The target is a transposon-transfer assisting protein from Lachnospiraceae, or possibly one domain of it. Its binding site is mostly helical, with hydrophobic side chains interspersed among acidic ones.

Target sequence: MRCISLNHDELMIIGCFYEGSKEETILLLEDTMNVLKEVRMDESDDEMIQMLETAIEKLKKMDEATFASLDLQKYLNDLQEDQKND

Starting antibody Fv: VH: EVQLVESGGALVQPGRSLRLSCAASGFTFGLADMHWVRQAPGKGLEWVSGISADGGETGYADSVKGRFTISRDNAKNSLYLQVNSLRAEDTALYYCVKVFRLEFGGRPLIAHRDYWGQGTLVTVSS VL: DIVMTQFPLSLPVTPGEPASISCRSSQSLLQYRGRSLLDWYLQKPGQSPQLLIYLVSRRASGVPDRFSGSGSGTDFTLKISRVEAEDVGVYYCMQYSSGFTFGQGTRLEIK

Modelled complex:
């Protein structure tokens, strides 16, 4: 099986929503996405919803060994730098 | 799996102090706002204190201001509540609570998946 | 601080009948995309509180559709279309617009 390809934003999302396991991380992402869908106001929400959906789909296809190997701390550090530059 | 385990509750005399602790695991502790909520026996829920993920912002209920101090140690994944000058009305089960709020790409995101510990009991009696 | 006031404080109900619990805030709550920052919790006997309704009207995972929430501004309502024995407990509204504040609780009991 080929490795699941995750871009920088997807890794930052997974790191921010991490809850100890792949399954719990997916549940938190799904809850967040469902709230945003219900309160949707414009097309910028659609972009965020799509980003969340893509992260969820990739996580569901990912095996546990691949998930355990993610270096999420590195991408959390990058998230903090991105917020400072915004 | 998210786990919150409180400790430090005891039976103490009025005017004494305790330090309550909450050991957290199963989530990125340094990104989570954390709270203490208490419940006196047979009574309702009362928010006590909250602290932002980086520790830079704290809040207290009026009933505990000046007597209680919330703090966190992100390196140890631990939340603390220093409870000083204890009174009989502080008798309660004290819960550690995780609440999810996140800003990503300038967008506030809400998922209301809160987690509550089992609580640690503080009894203040003469 | 925002004060949350619940009515009634005690609610005896015959099984199968509807129930309604009101919650009023002392000031308007902040909103997330048009929804007030107002949740409902249920504490069953001997258990920690559990989320029932969030953002006024959204049911938490696993909550039956007989539970519904509504309201805006300062006035909010939780309704149970048909009360069942498992619904016994204390219901709390909670605002998180400014700090956290719970209502006094409404004890739902079976007659």
């Amino acid at each position: 099986m080929r490795c699941i390809s995750l871009n920088h934003d997807e890794l930052m999302i997974i790191g921010c929503f991490y809850e100890g396991s792949k399954e719990e991380t997916i549940l938190l992402l799904e809850d967040t996405m469902n709230v945003l869908k219900e309160v949707r106001m414009d097309e910028s929400d659609d972009e965020m919803i799509q980003m969340l959906e893509t992260a969820i789909e990739k996580l569901k296809k990912m095996d546990e060994a691949t998930f355990a190997s993610l270096d999420l701390q590195k991408y959390l550090n990058d998230l903090q730098e991105d917020q400072k530059n915004d | 799996e998210v786990q919150l385990v409180e400790s430090g509750g005891a039976l103490v005399q009025p005017g004494r102090s305790l330090r309550l602790s909450c050991a957290a695991s199963g989530f990125t502790f340094g990104l989570a706002d954390m709270h203490w909520v208490r419940q006196a026996p047979g009574k309702g829920l009362e928010w006590v204190s909250g602290i932002s993920a980086d520790g830079g912002e704290t809040g207290y209920a009026d009933s505990v201001k000046g007597r209680f101090t919330i703090s966190r140690d992100n390196a140890k994944n631990s939340l603390y509540l220093q409870v000083n000058s204890l009174r009989a009305e502080d008798t309660a089960l004290y819960y550690c609570v995780k609440v999810f709020r996140l800003e990503f790409g300038g967008r506030p995101l809400i998922a209301h998946r809160d987690y509550w510990g089992q609580g640690t009991l503080v009894t203040v009696s003469s | 601080d925002i004060v949350m006031t619940q009515f009634p404080l005690s609610l005896p109900v015959t099984p199968g009948e509807p129930a309604s619990i009101s919650c009023r805030s002392s000031q308007s709550l902040l909103q997330y995309r048009g929804r007030s920052l107002l949740d409902w919790y249920l504490q069953k006997p001997g258990q920690s509180p559990q989320l029932l309704i969030y953002l006024v009207s959204r049911r938490a995972s696993g909550v039956p559709d007989r539970f519904s929430g509504s309201g805006s501004g300062t006035d909010f309502t939780l309704k149970i279309s048909r009360v069942e024995a498992e619904d016994v407990g204390v219901y709390y509204c909670m605002q998180y617009s400014s700090g956290f504040t719970f209502g006094q609780g409404t004890r739902l009991e079976i007659k």

All structures and binding outcomes here are computed, not measured. Binder residues are marked HC (heavy chain) or LC (light chain), and unmarked residues belong to the target. Numbering runs sequentially along each chain. Each variant is made from, and compared with, the best design so far, called the incumbent.

## LC 54 and 57

Is the interaction likely to be reinforced by LC Tyr54→Phe and LC Ser57→Gly? The framework tyrosine hydrogen-bonds to Asp31 and rests on Val35, while the serine has no lasting contact.

No, it is likely left about as is, and the incumbent stays. LC Phe54 keeps Val35 but cannot form the hydrogen bond. HC Arg113 gains a salt bridge to Asp31, which may compensate.

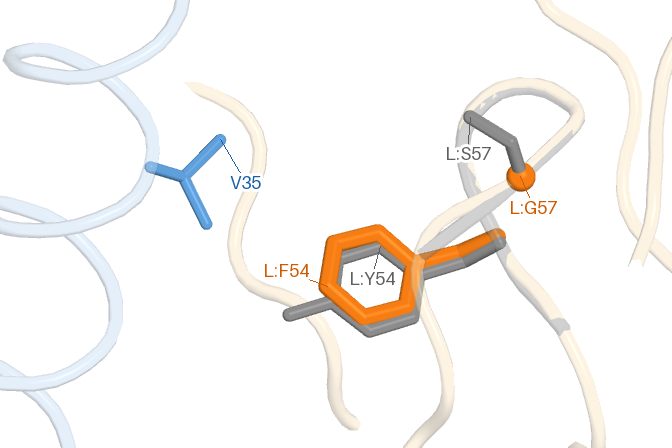
LC Tyr54→Phe and LC Ser57→Gly with Val35, the old binder overlaid on the new pose; close-ups show old side chains gray, new ones orange and target residues blue. Here and below, any dashes link polar atoms that lie close in one sampled model; the text goes by what most predictions agree on, which may be fewer bonds.

## HC 30 and 107, LC 33

True or false: HC Gly30→Ile, HC Arg107→Tyr and LC Arg33→Lys change binding very little? The glycine has no stable contact, and HC Arg107 lies against Met48. LC Arg33 touches Leu36, Val39 and Met41 and pairs with Asp45.

False; predicted binding improves, and all three swaps carry forward. HC Ile30 reaches Leu76, and LC Lys33 keeps the arginine's partners. HC Tyr107 packs against Leu36, Ser44, Asp45 and Met48 and hydrogen-bonds to Asp45. A ring tipped with a hydroxyl plausibly suits this partly oily, partly acidic patch.

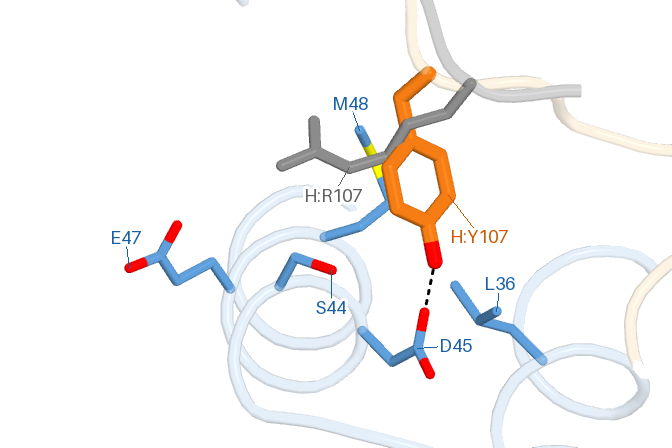
HC Arg107→Tyr with Leu36, Ser44, Asp45, Glu47 and Met48.

## HC 107 and 113

Do HC Tyr107→Phe and HC Arg113→Lys sacrifice binding strength? The tyrosine holds the patch around Asp45, while the arginine bridges Glu19 and Glu24 and leans on Leu28.

Yes, predicted strength is sacrificed, so the incumbent remains. HC Phe107 retains only Met48, and HC Lys113 only Glu19. Both swaps look conservative, but the hydroxyl may anchor the ring, and arginine's broad charged tip may span two acids better than lysine's.

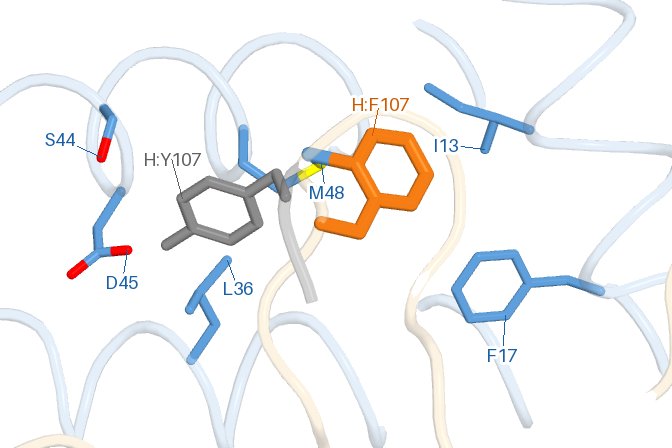
HC Tyr107→Phe with Leu36, Ser44, Asp45 and Met48.

## HC 26, 29 and 104

Would a variant with HC Gly26→Ser, HC Phe29→Arg and HC Phe104→Lys outcompete the incumbent? The glycine shares a backbone hydrogen bond with Gly20, and HC Phe29 grazes Gln73. HC Phe104 sits against Asp9, Met12, Ile13 and Met51.

No, it is predicted to lose by a wide margin and is dropped. It cannot be placed reliably on the target, so its contacts are unknown. A charge in a largely hydrophobic patch could be costly, as could losing HC Phe29, which typically supports CDR-H1 from within.

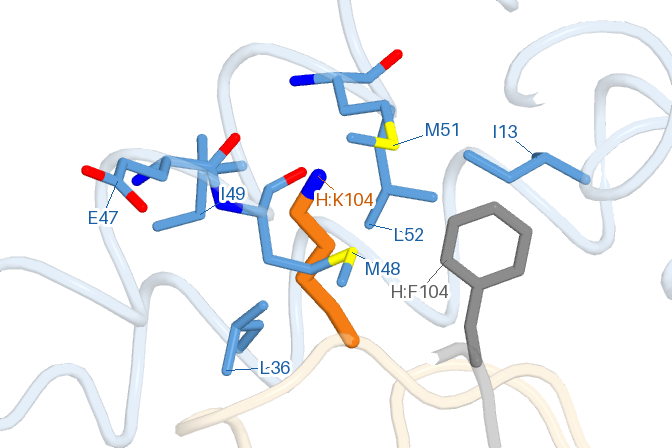
HC Phe104→Lys, with the variant overlaid on the earlier pose, near Ile13, Met48 and Met51.

## HC 28 and 112, LC 32

Do HC Thr28→Ile, HC His112→Pro and LC Tyr32→Trp weaken or strengthen binding? The threonine hydrogen-bonds to the Gly15 backbone and touches Leu76. The histidine just brushes Leu28, and the tyrosine skims Val35 and Leu36.

They strengthen predicted binding, and all are kept. HC Ile28 nestles against Gly15, Tyr18, Gln73 and Leu76. HC Pro112 meets Leu28 and Asp31, and LC Trp32 covers Val35, Leu36 and Val39. Broader nonpolar packing probably outweighs the lost hydrogen bond, though no single swap can be credited.

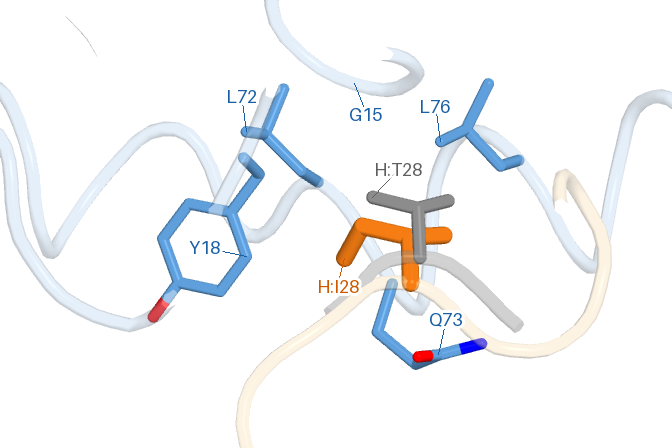
HC Thr28→Ile with Gly15, Tyr18, Leu72, Gln73 and Leu76.

## HC 104 and 111

Is the interaction likely to be reinforced by HC Phe104→Val and HC Ala111→Gly? The ring spans Asp9, Met12, Ile13, Met48 and Met51, and the alanine touches Leu28.

No, it is likely undermined, and neither swap is kept. HC Val104 reaches only Ile13, and HC Gly111 scarcely meets Thr32. Valine seems too small for this patch, and glycine may also loosen CDR-H3.

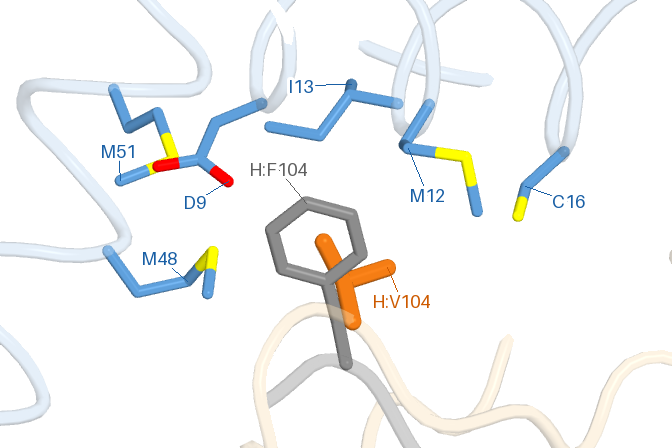
HC Phe104→Val with Asp9, Met12, Ile13, Met48 and Met51.

## HC 100 and 103

True or false: HC Phe100→Gln and HC Glu103→Asn change binding very little? The phenylalanine lies against Cys16, Phe17 and Leu28, while the glutamate has no persistent partner.

False; predicted binding improves, and this variant becomes the incumbent. Neither new residue holds a stable contact. HC Leu102 picks up Phe17, but several interactions elsewhere disappear, so the contacts do not explain the gain. Removing a negative charge near an acidic target may help.

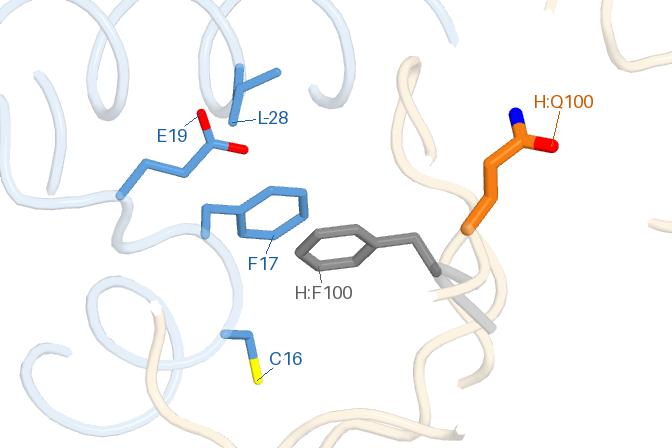
HC Phe100→Gln with Cys16, Phe17 and Leu28.

## HC 31 and 111

Do HC Leu31→Val and HC Ala111→Pro sacrifice binding strength? The leucine contacts Gly15, Cys16 and Leu76, and the alanine now rests on Phe17.

Yes, a great deal of predicted strength is sacrificed, and the incumbent holds. The shorter HC Val31 loses Gly15. HC Pro111 trades Phe17 for Asp31, Thr32 and Val35, while HC Leu109 leaves Met48 and HC Pro112 leaves Leu28. Consecutive prolines may distort the loop, despite some new contacts elsewhere.

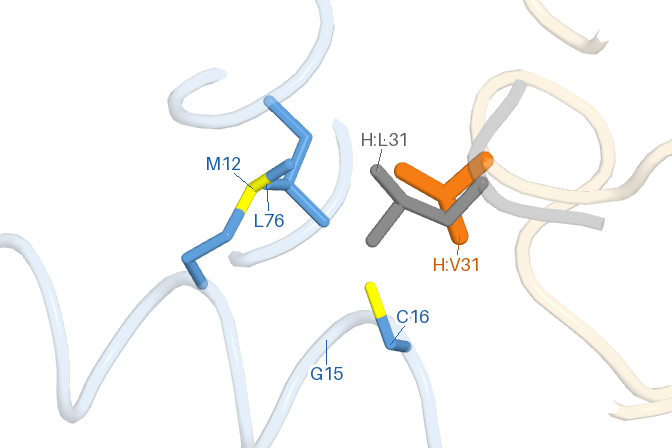
HC Leu31→Val with Gly15, Cys16 and Leu76.

## HC 102 and 111, LC 58

Would a variant with HC Leu102→Val, HC Ala111→Pro and LC Arg58→Asn outcompete the incumbent? Both HC residues touch Phe17, while the arginine lies on Val35 and pairs with Glu38.

No, plausibly it would lose, so it is set aside. HC Val102 shifts to Cys16 and HC Pro111 to Thr32, and LC Asn58 hardly reaches Val35 or Glu38. Leaving Phe17 and losing the salt bridge could both contribute.

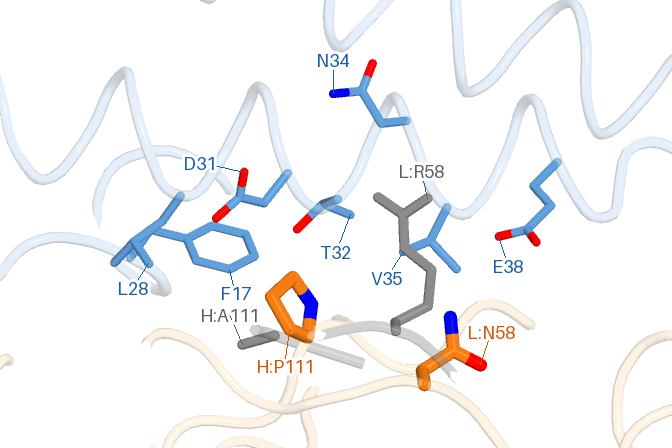
HC Ala111→Pro and LC Arg58→Asn with Phe17, Thr32, Val35 and Glu38.

## HC 102, LC 35

Do HC Leu102→Val and LC Arg35→Lys weaken or strengthen binding? The leucine touches Phe17, and the arginine pairs with Glu38 and rests on Val39.

They strengthen predicted binding, and both carry forward. HC Val102 fits against both Cys16 and Phe17, and HC Leu109 gains Thr32. LC Lys35 keeps Val39 but gives up the salt bridge. The compact valine may let the loop seat better here, which suggests its companion swaps were the trouble in the previous variant.

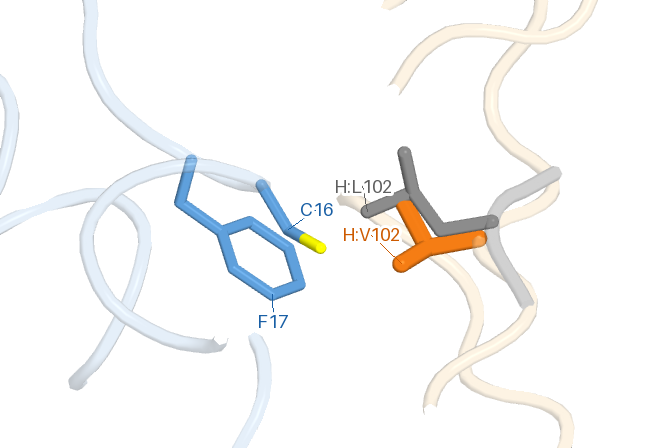
HC Leu102→Val with Cys16 and Phe17.

## HC 109, 112 and 115

Is the interaction likely to be reinforced by HC Leu109→Gln, HC Pro112→Thr and HC Tyr115→His? The leucine contacts Phe17, Thr32 and Met48, and the proline Leu28 and Asp31. The tyrosine packs against Glu19 and hydrogen-bonds to it.

No, it is likely undermined severely, and the incumbent stays. HC Gln109 finds no stable partner, and HC Thr112 keeps only Asp31, whereas HC His115 preserves the Glu19 interactions. HC Phe104 also slips off Asp9 and Met12. Putting a polar group against the hydrophobic center is the leading suspect.

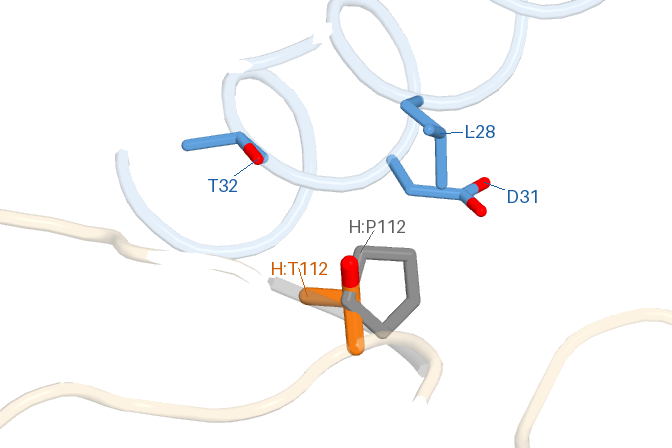
HC Pro112→Thr with Leu28, Asp31 and Thr32.

## LC 32 and 96

True or false: LC Trp32→Tyr and LC Tyr96→Asp change binding very little? The tryptophan lies against Leu36 and Val39, while the tyrosine has no regular contact with the target.

False; predicted binding improves, and both swaps are kept. The restored LC Tyr32 only skims Val35, Leu36 and Val39, and LC Asp96 stays clear of the target. The contacts leave this gain unexplained, but the tryptophan appears dispensable.

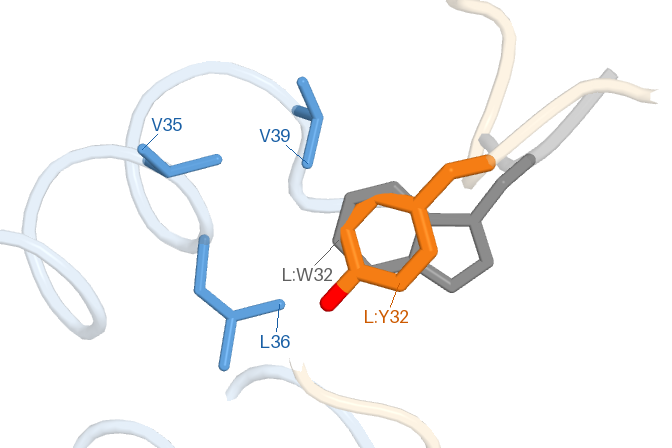
LC Trp32→Tyr with Val35, Leu36 and Val39.

## HC 102 and 109

Do HC Val102→Leu and HC Leu109→His sacrifice binding strength? The valine sits on Cys16 and Phe17, and the leucine on Phe17, Thr32 and Met48.

Yes, predicted strength falls sharply, and the variant is dropped. HC Leu102 touches Phe17 and Met48, but HC His109 makes no lasting contact, and HC Ala111 loses Phe17. Earlier incumbents tolerated HC Leu102, so suspicion again falls on a polar replacement for HC Leu109.

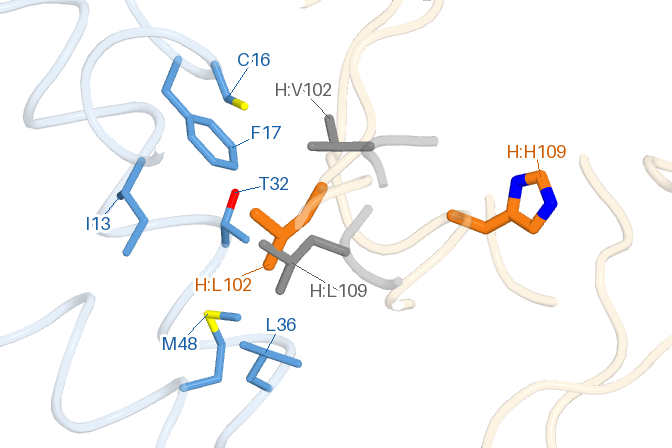
HC Val102→Leu and HC Leu109→His with Cys16, Phe17, Thr32 and Met48.

## HC 112, LC 54

Would a variant with HC Pro112→Arg and LC Tyr54→Ile outcompete the incumbent? The proline rests on Leu28 and Asp31, and the tyrosine on Val35.

No, plausibly it would lose, and neither swap is kept. HC Arg112 forms a salt bridge with Asp31 and reaches Val35 but leaves Leu28. LC Ile54 makes only glancing contact with Val35. The new charge pair may not repay the loss of proline's rigidity and the aromatic ring.

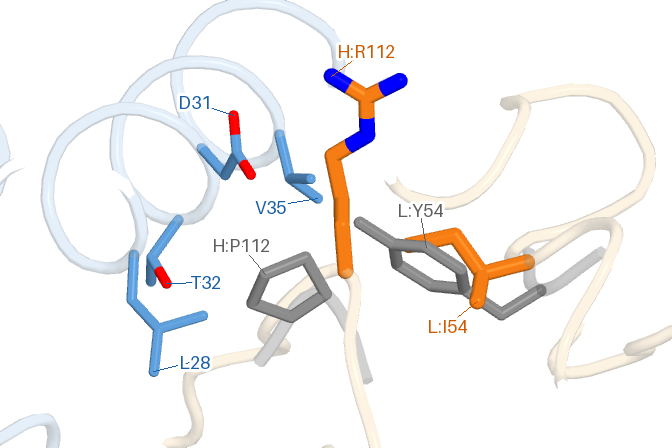
HC Pro112→Arg and LC Tyr54→Ile with Leu28, Asp31 and Val35.

## HC 26 and 31, LC 58

Do HC Gly26→Met, HC Leu31→Tyr and LC Arg58→Ser weaken or strengthen binding? The glycine brushes Tyr18, Glu19 and Gly20, and the leucine contacts Gly15, Cys16 and Leu76. The arginine lies on Val35 and pairs with Glu38.

They weaken predicted binding, so the incumbent remains. HC Met26 rests on Gly20, and HC Tyr31 exchanges Gly15 for Met12. LC Ser58 hydrogen-bonds to Glu38, but without the charge or the Val35 packing. That loss may matter, as may a poorer fit near Gly15.

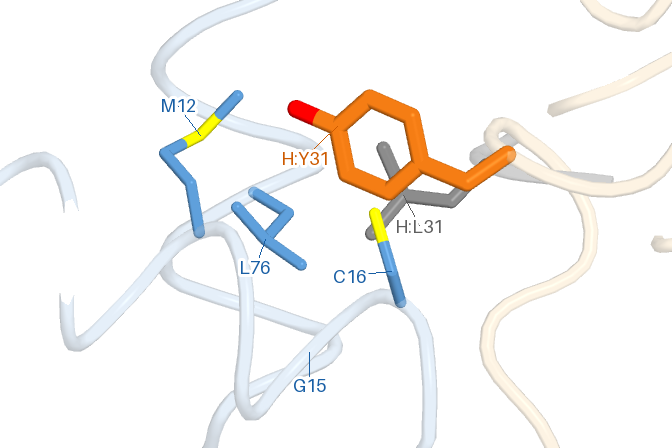
HC Leu31→Tyr with Met12, Gly15, Cys16 and Leu76.

## What the target wants

The overall best design is the variant that introduced LC Trp32→Tyr and LC Tyr96→Asp. It is predicted to bind far better than the starting antibody, with a confidently modelled interface.

Final sequence: VH: EVQLVESGGALVQPGRSLRLSCAASGFIFILADMHWVRQAPGKGLEWVSGISADGGETGYADSVKGRFTISRDNAKNSLYLQVNSLRAEDTALYYCVKVQRVNFGGYPLIAPRDYWGQGTLVTVSS VL: DIVMTQFPLSLPVTPGEPASISCRSSQSLLQYKGKSLLDWYLQKPGQSPQLLIYLVSRRASGVPDRFSGSGSGTDFTLKISRVEAEDVGVYYCMQDSSGFTFGQGTRLEIK

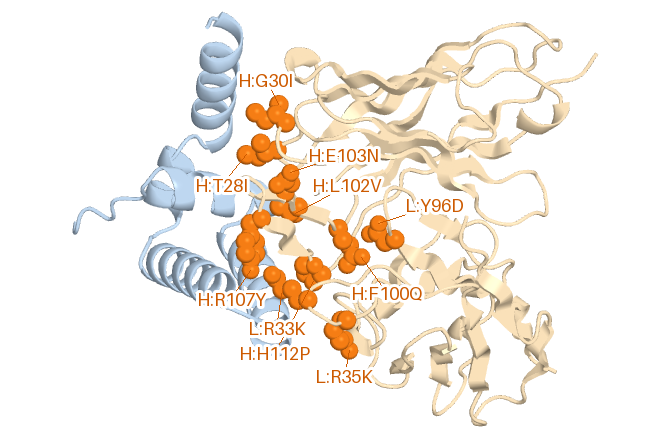
The final complex, with the target pale blue, the binder pale orange and side chains that differ from the start as orange spheres.

The predictions favor a hydrophobic center supplied by CDR-H3. HC Leu109 spans Phe17, Thr32 and Met48, and the large ring of HC Phe104 covers Met12, Ile13, Met48 and Met51. Compact HC Val102 and HC Ala111 fit against Phe17, with rigid HC Pro112 on Leu28. In CDR-H1, they favor aliphatic HC Ile28, HC Ile30 and HC Leu31 around Leu76.

Around that center, they favor side chains that both pack and pair with acids: HC Tyr107 and LC Lys33 at Asp45, HC Arg113 at Glu19 and Glu24, and LC Arg58 at Glu38. An aromatic ring at LC 54 suits Val35.

They disfavor polar residues at HC 109, small or charged ones at HC 104, glycine or proline at HC 111, valine or tyrosine at HC 31, and short side chains at LC 58. Because the swaps always came in groups, each of these preferences is an inference.